Side-chain swaps in a minibinder against a Naegleria rhodanese domain

The target is a rhodanese domain-containing protein from Naegleria.

Target sequence: MAKLITKQELSSLLQTNPSHVVLLDVREPSEYTSSDLPAIHSSAHNIPINTLKEAFHLNDTEFKNKYGFEKPKPTDSIVCYCKLGGRAQKATDTLAELGYENVRCFKGSASEWWSN

Starting binder sequence: SIRRIERELRRLDRIRRRLQRRIRRIDRRVKILRRLHKILERRGDPRARIVDRIILRLADIDDQLSYMLAGVQNRMRELEERLRRLRGEPPANQ

This is the structural model for those sequences.
């Protein structure tokens, strides 16, 4: 069962304590760099859903070299999002299976974040 | 040859536009269904679960189309760069 975070909760967290959460955008790189539906926050790191499991099997040095940020520890707070929520749910499930204890899914994802 | 690349680019452009139209239709439908889902949730209506399942299925289709669209766009960029080299033009902007 995926743990969820609402837009309001995530917005509050990112406004007050962005360094307290690892924000993962699991969209394709072309989506992540697109101006049409931008990353929801500058702290977001892109790891596409199809490579996420492989990414998290890398050791800390390999992970940082490839992705440019520190590999999250199993106890770190992680929020996954994508475009519409489906990939984010898969990402949350994948990380939970790998032993990550504090992973939440932003189900509304970028589509909800930027909606008027 | 230059002609073959140009023909392939036109074919890929048609596929790209088709994928984009399908994605836009799904995005609009998801937006409407999310509003309905909120209404049903506030009322405690059990049909909220049915609407949520429909949204998830549409999100899966949208993901598949977006993956295909990214592949088409990448292939077009590759061919456009090959065309520039064959014509002796400088590389495209980054």
């Amino acid at each position: 069962m995926a743990k969820l975070i609402t837009k309001q909760e995530l917005s509050s967290l990112l406004q007050t304590n962005p360094s307290h959460v690892v924000l993962l955008d699991v969209r394709e790189p072309s989506e992540y760099t697109s101006s049409d539906l931008p990353a929801i926050h500058s702290s977001a790191h892109n790891i596409p859903i199809n490579t996420l499991k492989e990414a998290f099997h890398l050791n800390d040095t390999e992970f940082k070299n490839k992705y440019g940020f520190e590999k999250p520890k199993p106890t770190d707070s992680i929020v996954c999002y994508c475009k519409l929520g489906g990939r984010a749910q898969k990402a949350t499930d994948t990380l939970a299976e790998l032993g990550y204890e504090n992973v939440r899914c932003f189900k509304g994802s970028a589509s909800e974040w930027w909606s008027n | 040859s230059i002609r073959r690349i140009e023909r392939e680019l036109r074919r890929l452009d048609r596929i790209r536009r088709r994928l984009q139209r399908r994605i836009r239709r799904i995005d609009r439908r998801v937006k409407i269904l999310r509003r309905l889902h909120k209404i049903l949730e506030r009322r405690g209506d059990p049909r909220a679960r049915i609407v949520d399942r429909i949204i998830l299925r549409l999100a899966d289709i949208d993901d598949q189309l977006s993956y295909m669209l990214a592949g088409v766009q990448n292939r077009m960029r590759e061919l456009e760069e090959r065309l520039r080299r064959l014509r002796g033009e400088p590389p495209a902007n980054q």

All structures and binding effects described here come from computation, not measurement.

Trial 1 swaps the binder's aspartate 27 to glutamate, aspartate 63 to valine and serine 66 to phenylalanine. Asp27 in the first helix and Asp63 in the second form salt bridges with the target's Lys83 and Arg87, respectively, while Ser66 only grazes its Glu31 and Lys83. The combination is predicted to be severely harmful. No reliable binding arrangement emerges, perhaps because a charge pair is removed and an aromatic ring arrives among charged groups.

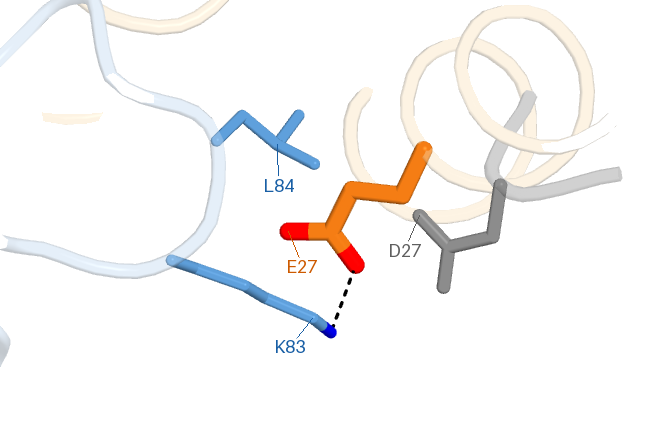
Aspartate 27 to glutamate near target Lys83 and Leu84, with the old side chain gray, the new one orange and target residues blue. The close-ups each come from a single predicted structure, whose polar contacts are dashed; the description keeps to bonds found in a majority of the models.

Trial 2 changes aspartate 60 to glutamate, aspartate 62 to asparagine and tyrosine 67 to tryptophan. On the target, Asp60 pairs with Lys90, Asp62 pairs with Lys83 and rests on Leu84, and Tyr67 lies against Glu28. These swaps are predicted to be harmless but bring no gain, so the starting design remains the current lead. Glu60 has no lasting contact, Asn62 keeps only Leu84, and Trp67 brushes the target. The lost salt bridges appear dispensable in this combination.

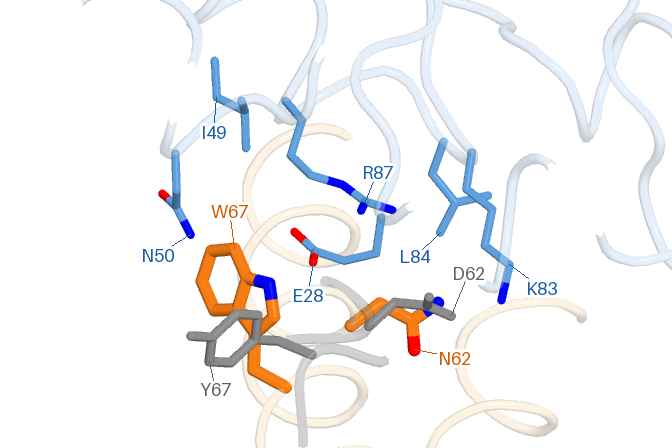
Aspartate 62 to asparagine and tyrosine 67 to tryptophan, with target Glu28, Asn50, Lys83 and Leu84.

Trial 3 takes aspartate 62 to glutamate and aspartate 63 to threonine, altering the partners of the target's Lys83 and Arg87. The variant ranks worse. Glu62 preserves the old contacts and binder Tyr67 gains a hydrogen bond to target Asn50, but Thr63 touches Arg87 without a salt bridge. Threonine branches next to the backbone and favors helices poorly, which may contribute.

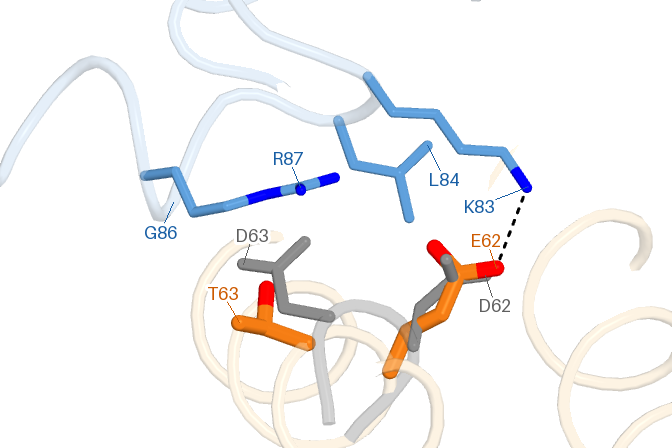
Aspartate 62 to glutamate and aspartate 63 to threonine, beside target Lys83, Leu84 and Arg87.

In trial 4, the swaps are isoleucine 23 to arginine, valine 30 to tyrosine and tyrosine 67 to threonine. Ile23 skims the target's Lys83, Val30 sits against its Leu84, and Tyr67 against its Glu28. The set is predicted to be damaging. Arg23 pairs with target Glu31 but brings positive charge near Lys83 and Arg87, and Thr67 loses Glu28. Tyr30 reaches target Ser111, while binder Arg34 loses its hydrogen bonds to the target backbone, suggesting that the ring crowds it.

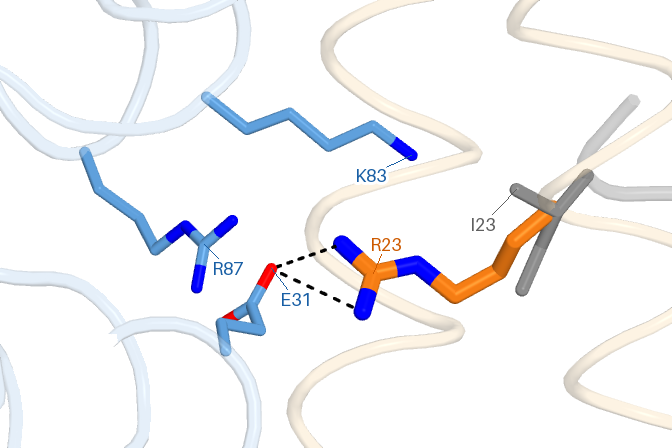
Isoleucine 23 to arginine among target Glu31, Lys83 and Arg87.

Trial 5 combines aspartate 27 to tryptophan, arginine 34 to tryptophan and aspartate 63 to tyrosine. The aspartates pair with the target's Lys83 and Arg87, and Arg34 hydrogen-bonds to its Ser111 and the backbone of Leu84 and Gly108. This design ranks far worse and has no dependable modelled placement. Rigid rings probably make poor substitutes for so much of the polar network at once.

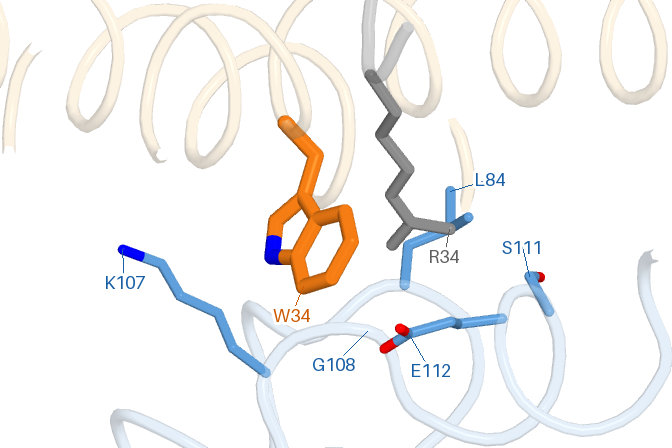
Arginine 34 to tryptophan, with target Leu84, Gly108 and Ser111.

Trial 6 swaps aspartate 27 to glutamate and valine 30 to leucine, where the binder's first helix meets the target's Lys83 and Leu84. Conservative as they are, the swaps are predicted to be very harmful, and the binder's position becomes uncertain. Each adds just one carbon, so the fit against this target loop may leave little room for longer side chains.

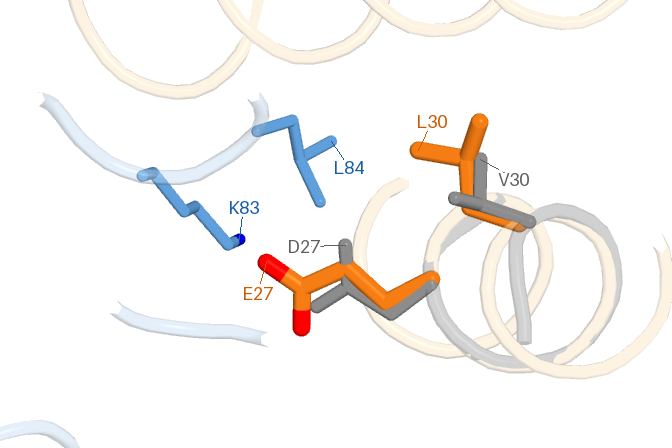
Aspartate 27 to glutamate and valine 30 to leucine, overlaid on the earlier pose beside target Lys83 and Leu84.

Trial 7 changes aspartate 27 to serine, arginine 34 to glutamate and aspartate 62 to phenylalanine. Both aspartates pair with the target's Lys83, and Arg34 bonds to its backbone. A much worse ranking follows, with no credible complex. Lys83 is left without an acidic partner, and glutamate cannot donate arginine's hydrogen bonds, so either loss could be responsible.

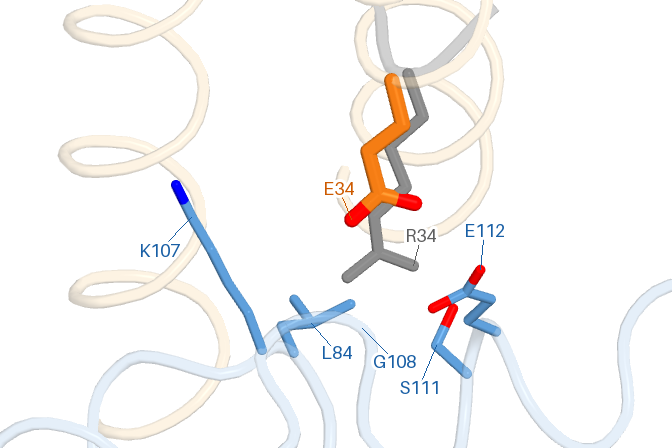
Arginine 34 to glutamate, overlaid on the earlier pose near target Leu84, Gly108 and Glu112.

In trial 8, isoleucine 23 goes to tyrosine and aspartate 62 to leucine. Ile23 makes slight contact with the target's Lys83, while Asp62 forms a salt bridge to it. The pair is predicted to be highly damaging, and no clear binding mode remains. Since asparagine was tolerated at 62, lost charge alone seems an insufficient explanation; hydrophobic bulk beside the lysine may add to the cost.

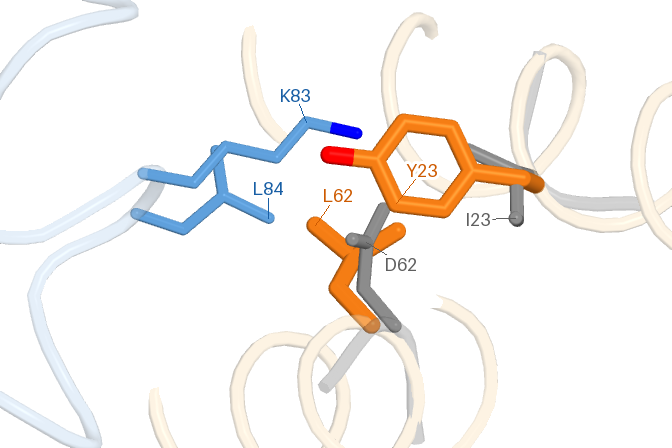
Aspartate 62 to leucine and isoleucine 23 to tyrosine, overlaid on the earlier pose by target Lys83 and Leu84.

Trial 9 introduces arginine 34 to asparagine, alanine 59 to aspartate and aspartate 63 to glutamine. Arg34 bonds to the target's Leu84 and Gly108 backbone, Ala59 touches Leu84, and Asp63 pairs with Arg87. The changes are predicted to be tolerated, without displacing the current lead. The binder shifts, letting Asn34 bond to the backbone of target Leu84 and Lys107. Asp59 takes over the Arg87 salt bridge and bonds to the backbone of Gly86 and Arg87, apparently offsetting lost contacts with the target's Lys90 and Glu28.

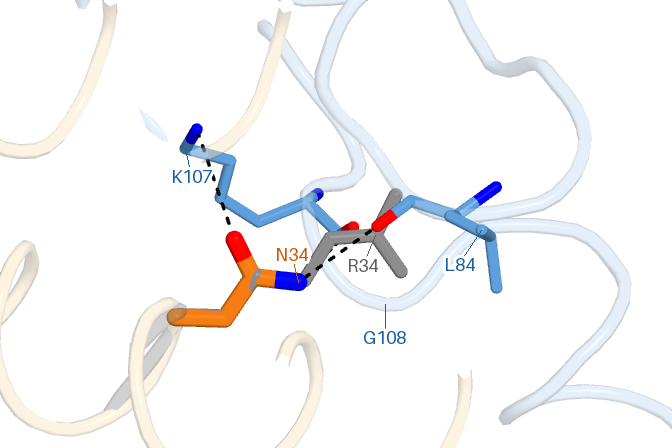
Arginine 34 to asparagine near target Leu84, Lys107 and Gly108, with the old binder overlaid on the new pose.

Trial 10 swaps aspartate 62 to tryptophan, aspartate 63 to tryptophan and tyrosine 67 to asparagine, at positions facing the target's Lys83, Arg87 and Glu28, respectively. The result ranks worse. In a shifted arrangement, Trp62 lies on target Lys83 and Leu84, Trp63 spreads over Glu28, Ile49 and Arg87, and Asn67 makes no stable contact. The broader packing seemingly fails to repay the lost salt bridges and tyrosine contact.

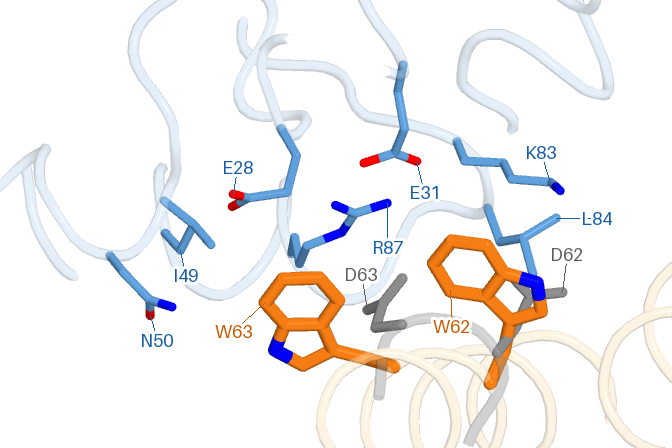
Aspartate 62 to tryptophan and aspartate 63 to tryptophan, with target Glu28, Ile49, Lys83, Leu84 and Arg87.

Trial 11 brings valine 30 to phenylalanine, leucine 56 to threonine and aspartate 63 to threonine. Val30 contacts the target's Leu84, Leu56 has no regular partner, and Asp63 pairs with Arg87. Together they are predicted to be harmful. Phe30 still meets Leu84, but binder Arg34 no longer rests on target Gly108, again suggesting crowding. Thr63 gives up the salt bridge, and Thr56 stays clear of the target.

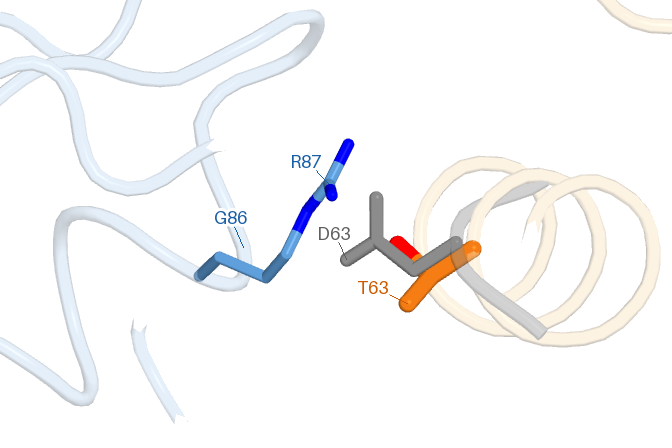
Aspartate 63 to threonine beside target Gly86 and Arg87.

Trial 12 changes alanine 59 to isoleucine, aspartate 63 to tryptophan and alanine 70 to tyrosine. Ala59 lies on the target's Leu84, Asp63 pairs with its Arg87, and Ala70 grazes its Ser30. The variant ranks far worse and cannot be placed reliably. With every swap adding bulk to one face of the second helix, the binder may be unable to approach closely.

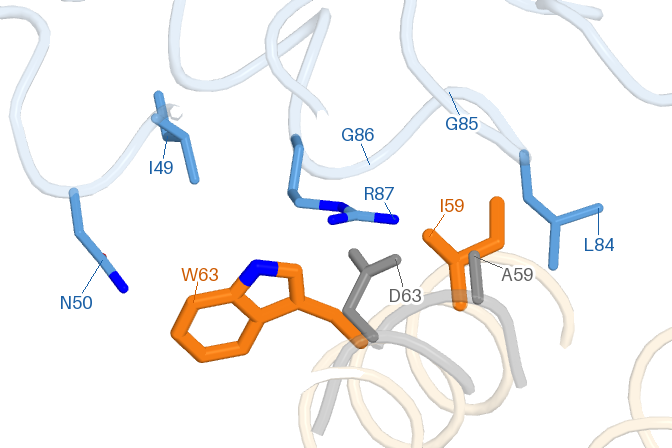
Alanine 59 to isoleucine and aspartate 63 to tryptophan, near target Leu84, Gly86 and Arg87.

In trial 13, the swaps are valine 30 to isoleucine, arginine 34 to lysine and tyrosine 67 to serine. Val30 and Arg34 both engage the target's Leu84, and Tyr67 its Glu28. The effect is predicted to be strongly damaging, leaving the complex poorly defined. Lysine keeps the charge but may not reproduce the backbone hydrogen bonds; extra bulk at 30 and lost packing at 67 are also plausible causes.

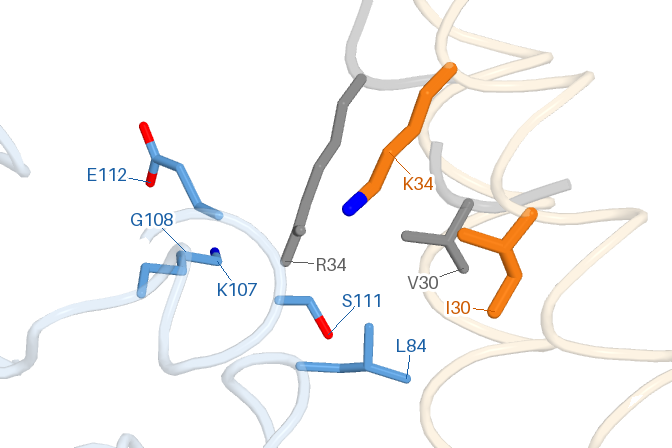
Arginine 34 to lysine and valine 30 to isoleucine, with target Leu84, Gly108 and Ser111.

Trial 14 takes arginine 34 to leucine, aspartate 62 to alanine and serine 66 to tryptophan. Arg34 bonds to the target backbone, Asp62 pairs with target Lys83, and Ser66 sits at the edge of Glu31 and Lys83. This design ranks much worse, with no trustworthy binding geometry. Stripping polar groups from both helices probably removes the interactions that orient them.

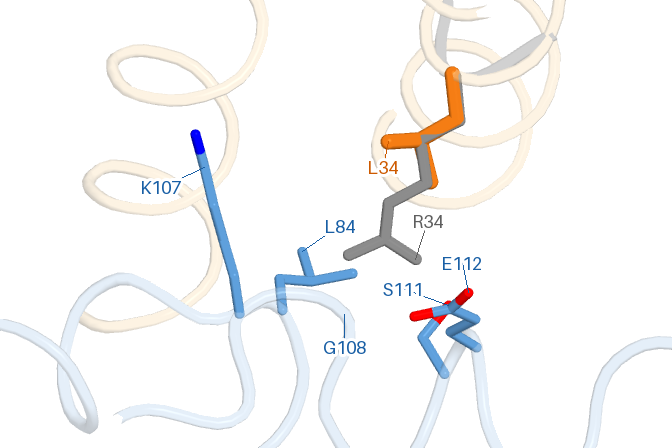
Arginine 34 to leucine, overlaid on the earlier pose near target Leu84, Gly108 and Ser111.

Trial 15 swaps arginine 17 to glutamine, serine 66 to glutamate and alanine 70 to serine. Arg17 has no lasting target contact, Ser66 brushes the target's Glu31 and Lys83, and Ala70 its Ser30. The combination is predicted to be advantageous and becomes the current lead. Glu66 adds a salt bridge to Lys83, despite lying against the like-charged Glu31, and Ser70 hydrogen-bonds to target Glu28. These contacts likely extend the second helix's hold, although a contribution from Gln17, which stays off the target, cannot be excluded.

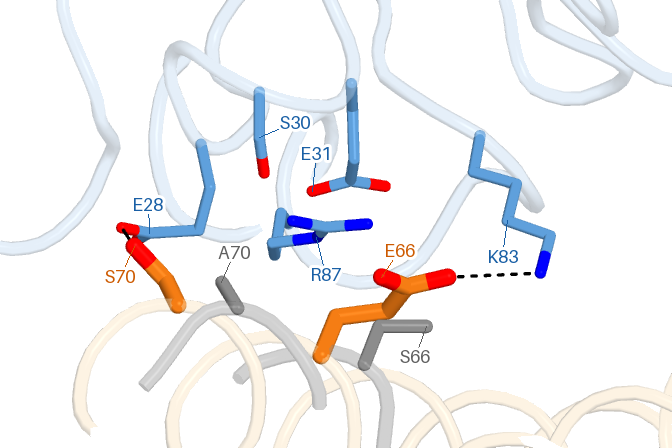
Serine 66 to glutamate and alanine 70 to serine, with target Glu28, Ser30, Glu31 and Lys83.

Trial 16, built on this lead, changes alanine 59 to valine and tyrosine 67 to leucine, which rest on the target's Leu84 and Glu28. The pair is predicted to be helpful and is carried forward into the current lead. Both positions keep their partners, while binder Arg34 loses its hydrogen bonds to target Gly108 and Ser111, and Asp62 its packing on Lys83. The contacts do not explain the gain, though a snugger nonpolar fit is possible.

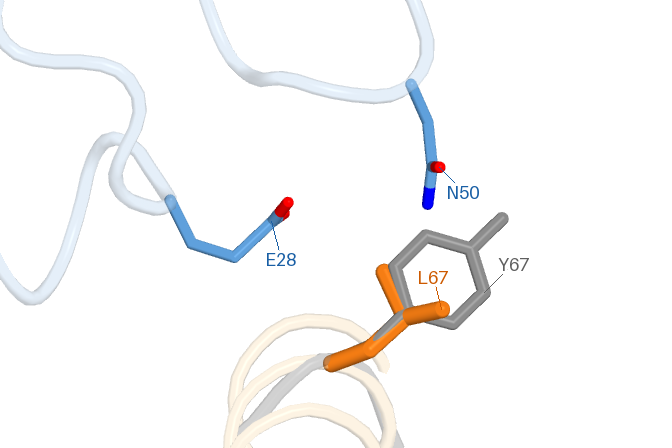
Tyrosine 67 to leucine beside target Glu28 and Asn50.

Trial 17 applies isoleucine 23 to alanine, aspartate 62 to alanine and glutamate 66 to proline. Ile23 skims the target's Lys83, and both acids form salt bridges with it. The variant ranks worse than the current lead. Those contacts disappear, Pro66 settles against target Glu28 and Glu31, and binder Ser70 and Gln73 lose their hydrogen bonds to target Glu28 and Ser30. Proline may distort the helix, compounding the loss of charge pairing.

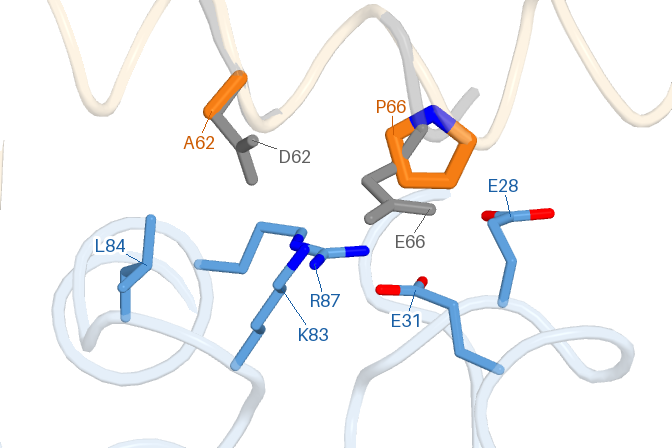
Glutamate 66 to proline and aspartate 62 to alanine, near target Glu28, Glu31, Lys83 and Leu84.

Trial 18 swaps aspartate 27 to serine and aspartate 63 to leucine, replacing partners of the target's Lys83 and Arg87. The swaps are predicted to be harmless, with no benefit, and the current lead stands. Ser27 makes only faint contact, binder Asp62 also loses its salt bridge, and Leu63 lies on target Gly86 and Arg87. Glu66 still pairs with Lys83, which may help explain why serine at 27 is tolerated here, whereas trial 7 left that lysine unpaired.

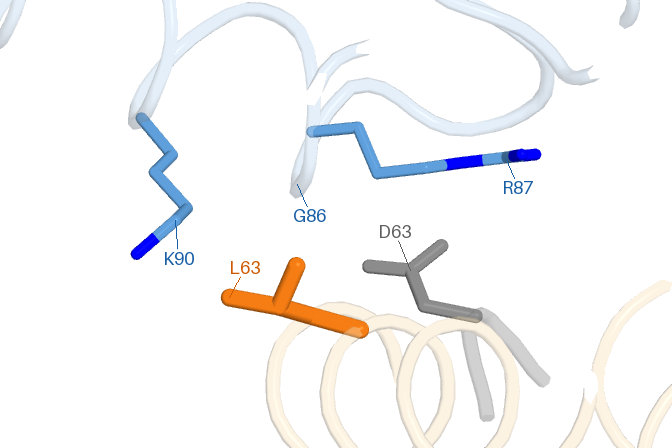
Aspartate 63 to leucine, with target Gly86, Arg87 and Lys90.

Trial 19 changes glutamate 66 to arginine, leucine 67 to tyrosine and serine 70 to leucine. Glu66 pairs with the target's Lys83, Leu67 rests on its Glu28, and Ser70 hydrogen-bonds to that glutamate. The set is predicted to be severely damaging, and no convincing complex forms. Tyrosine at 67 was compatible with earlier leads, so likelier causes are positive charge near Lys83 and Arg87 and the loss of the small hydroxyl side chain at 70.

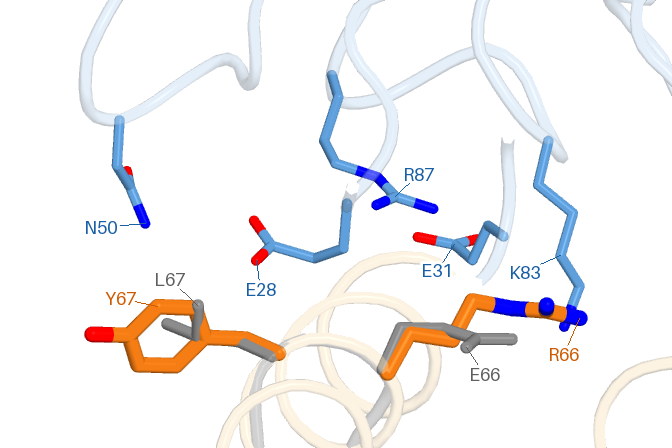
Glutamate 66 to arginine and leucine 67 to tyrosine, overlaid on the earlier pose near target Glu28, Glu31, Lys83 and Arg87.

The best design is that of trial 16, carrying Gln17, Val59, Glu66, Leu67 and Ser70. It ranks far better than the start, and its interface is predicted with confidence.

Final binder sequence: SIRRIERELRRLDRIRQRLQRRIRRIDRRVKILRRLHKILERRGDPRARIVDRIILRLVDIDDQLELMLSGVQNRMRELEERLRRLRGEPPANQ

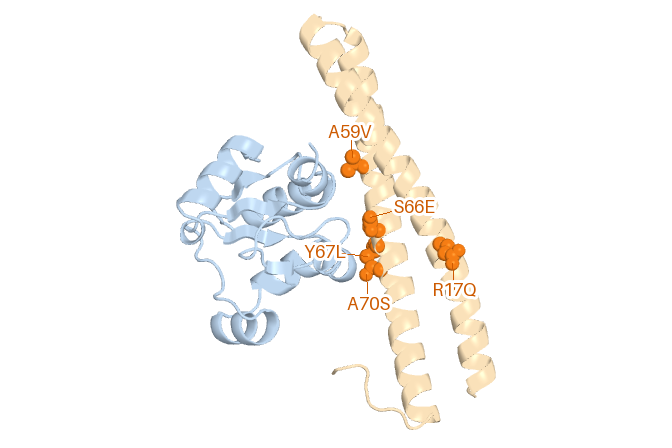
The final complex, with the target pale blue, the binder pale orange and side chains that differ from the start as orange spheres.

The predictions favor a binder that surrounds the target's Lys83 with acids and its Leu84 with compact nonpolar groups, although no swap was tested alone. Binder Asp27, Asp62 and Glu66 serve the lysine, while Asp63 and Asp60 pair with target Arg87 and Lys90. Some of these salt bridges can be spared, but every variant leaving Lys83 without an acid ranks worse. Valines at binder positions 30 and 59 suit Leu84, and position 34 favors a donor that reaches its backbone, as arginine and asparagine do. Farther along the second helix, binder Leu67 and Ser70 engage target Glu28, and Gln73 bonds to target Ser30.

The predictions disfavor anything larger than valine at binder position 30, longer side chains at 27, nonpolar residues at 62, valine, threonine or aromatics at 63, small polar residues at 67 and bulk at 70. They also argue against rings or proline at 66, and against added positive charge near the target's Lys83 and Arg87.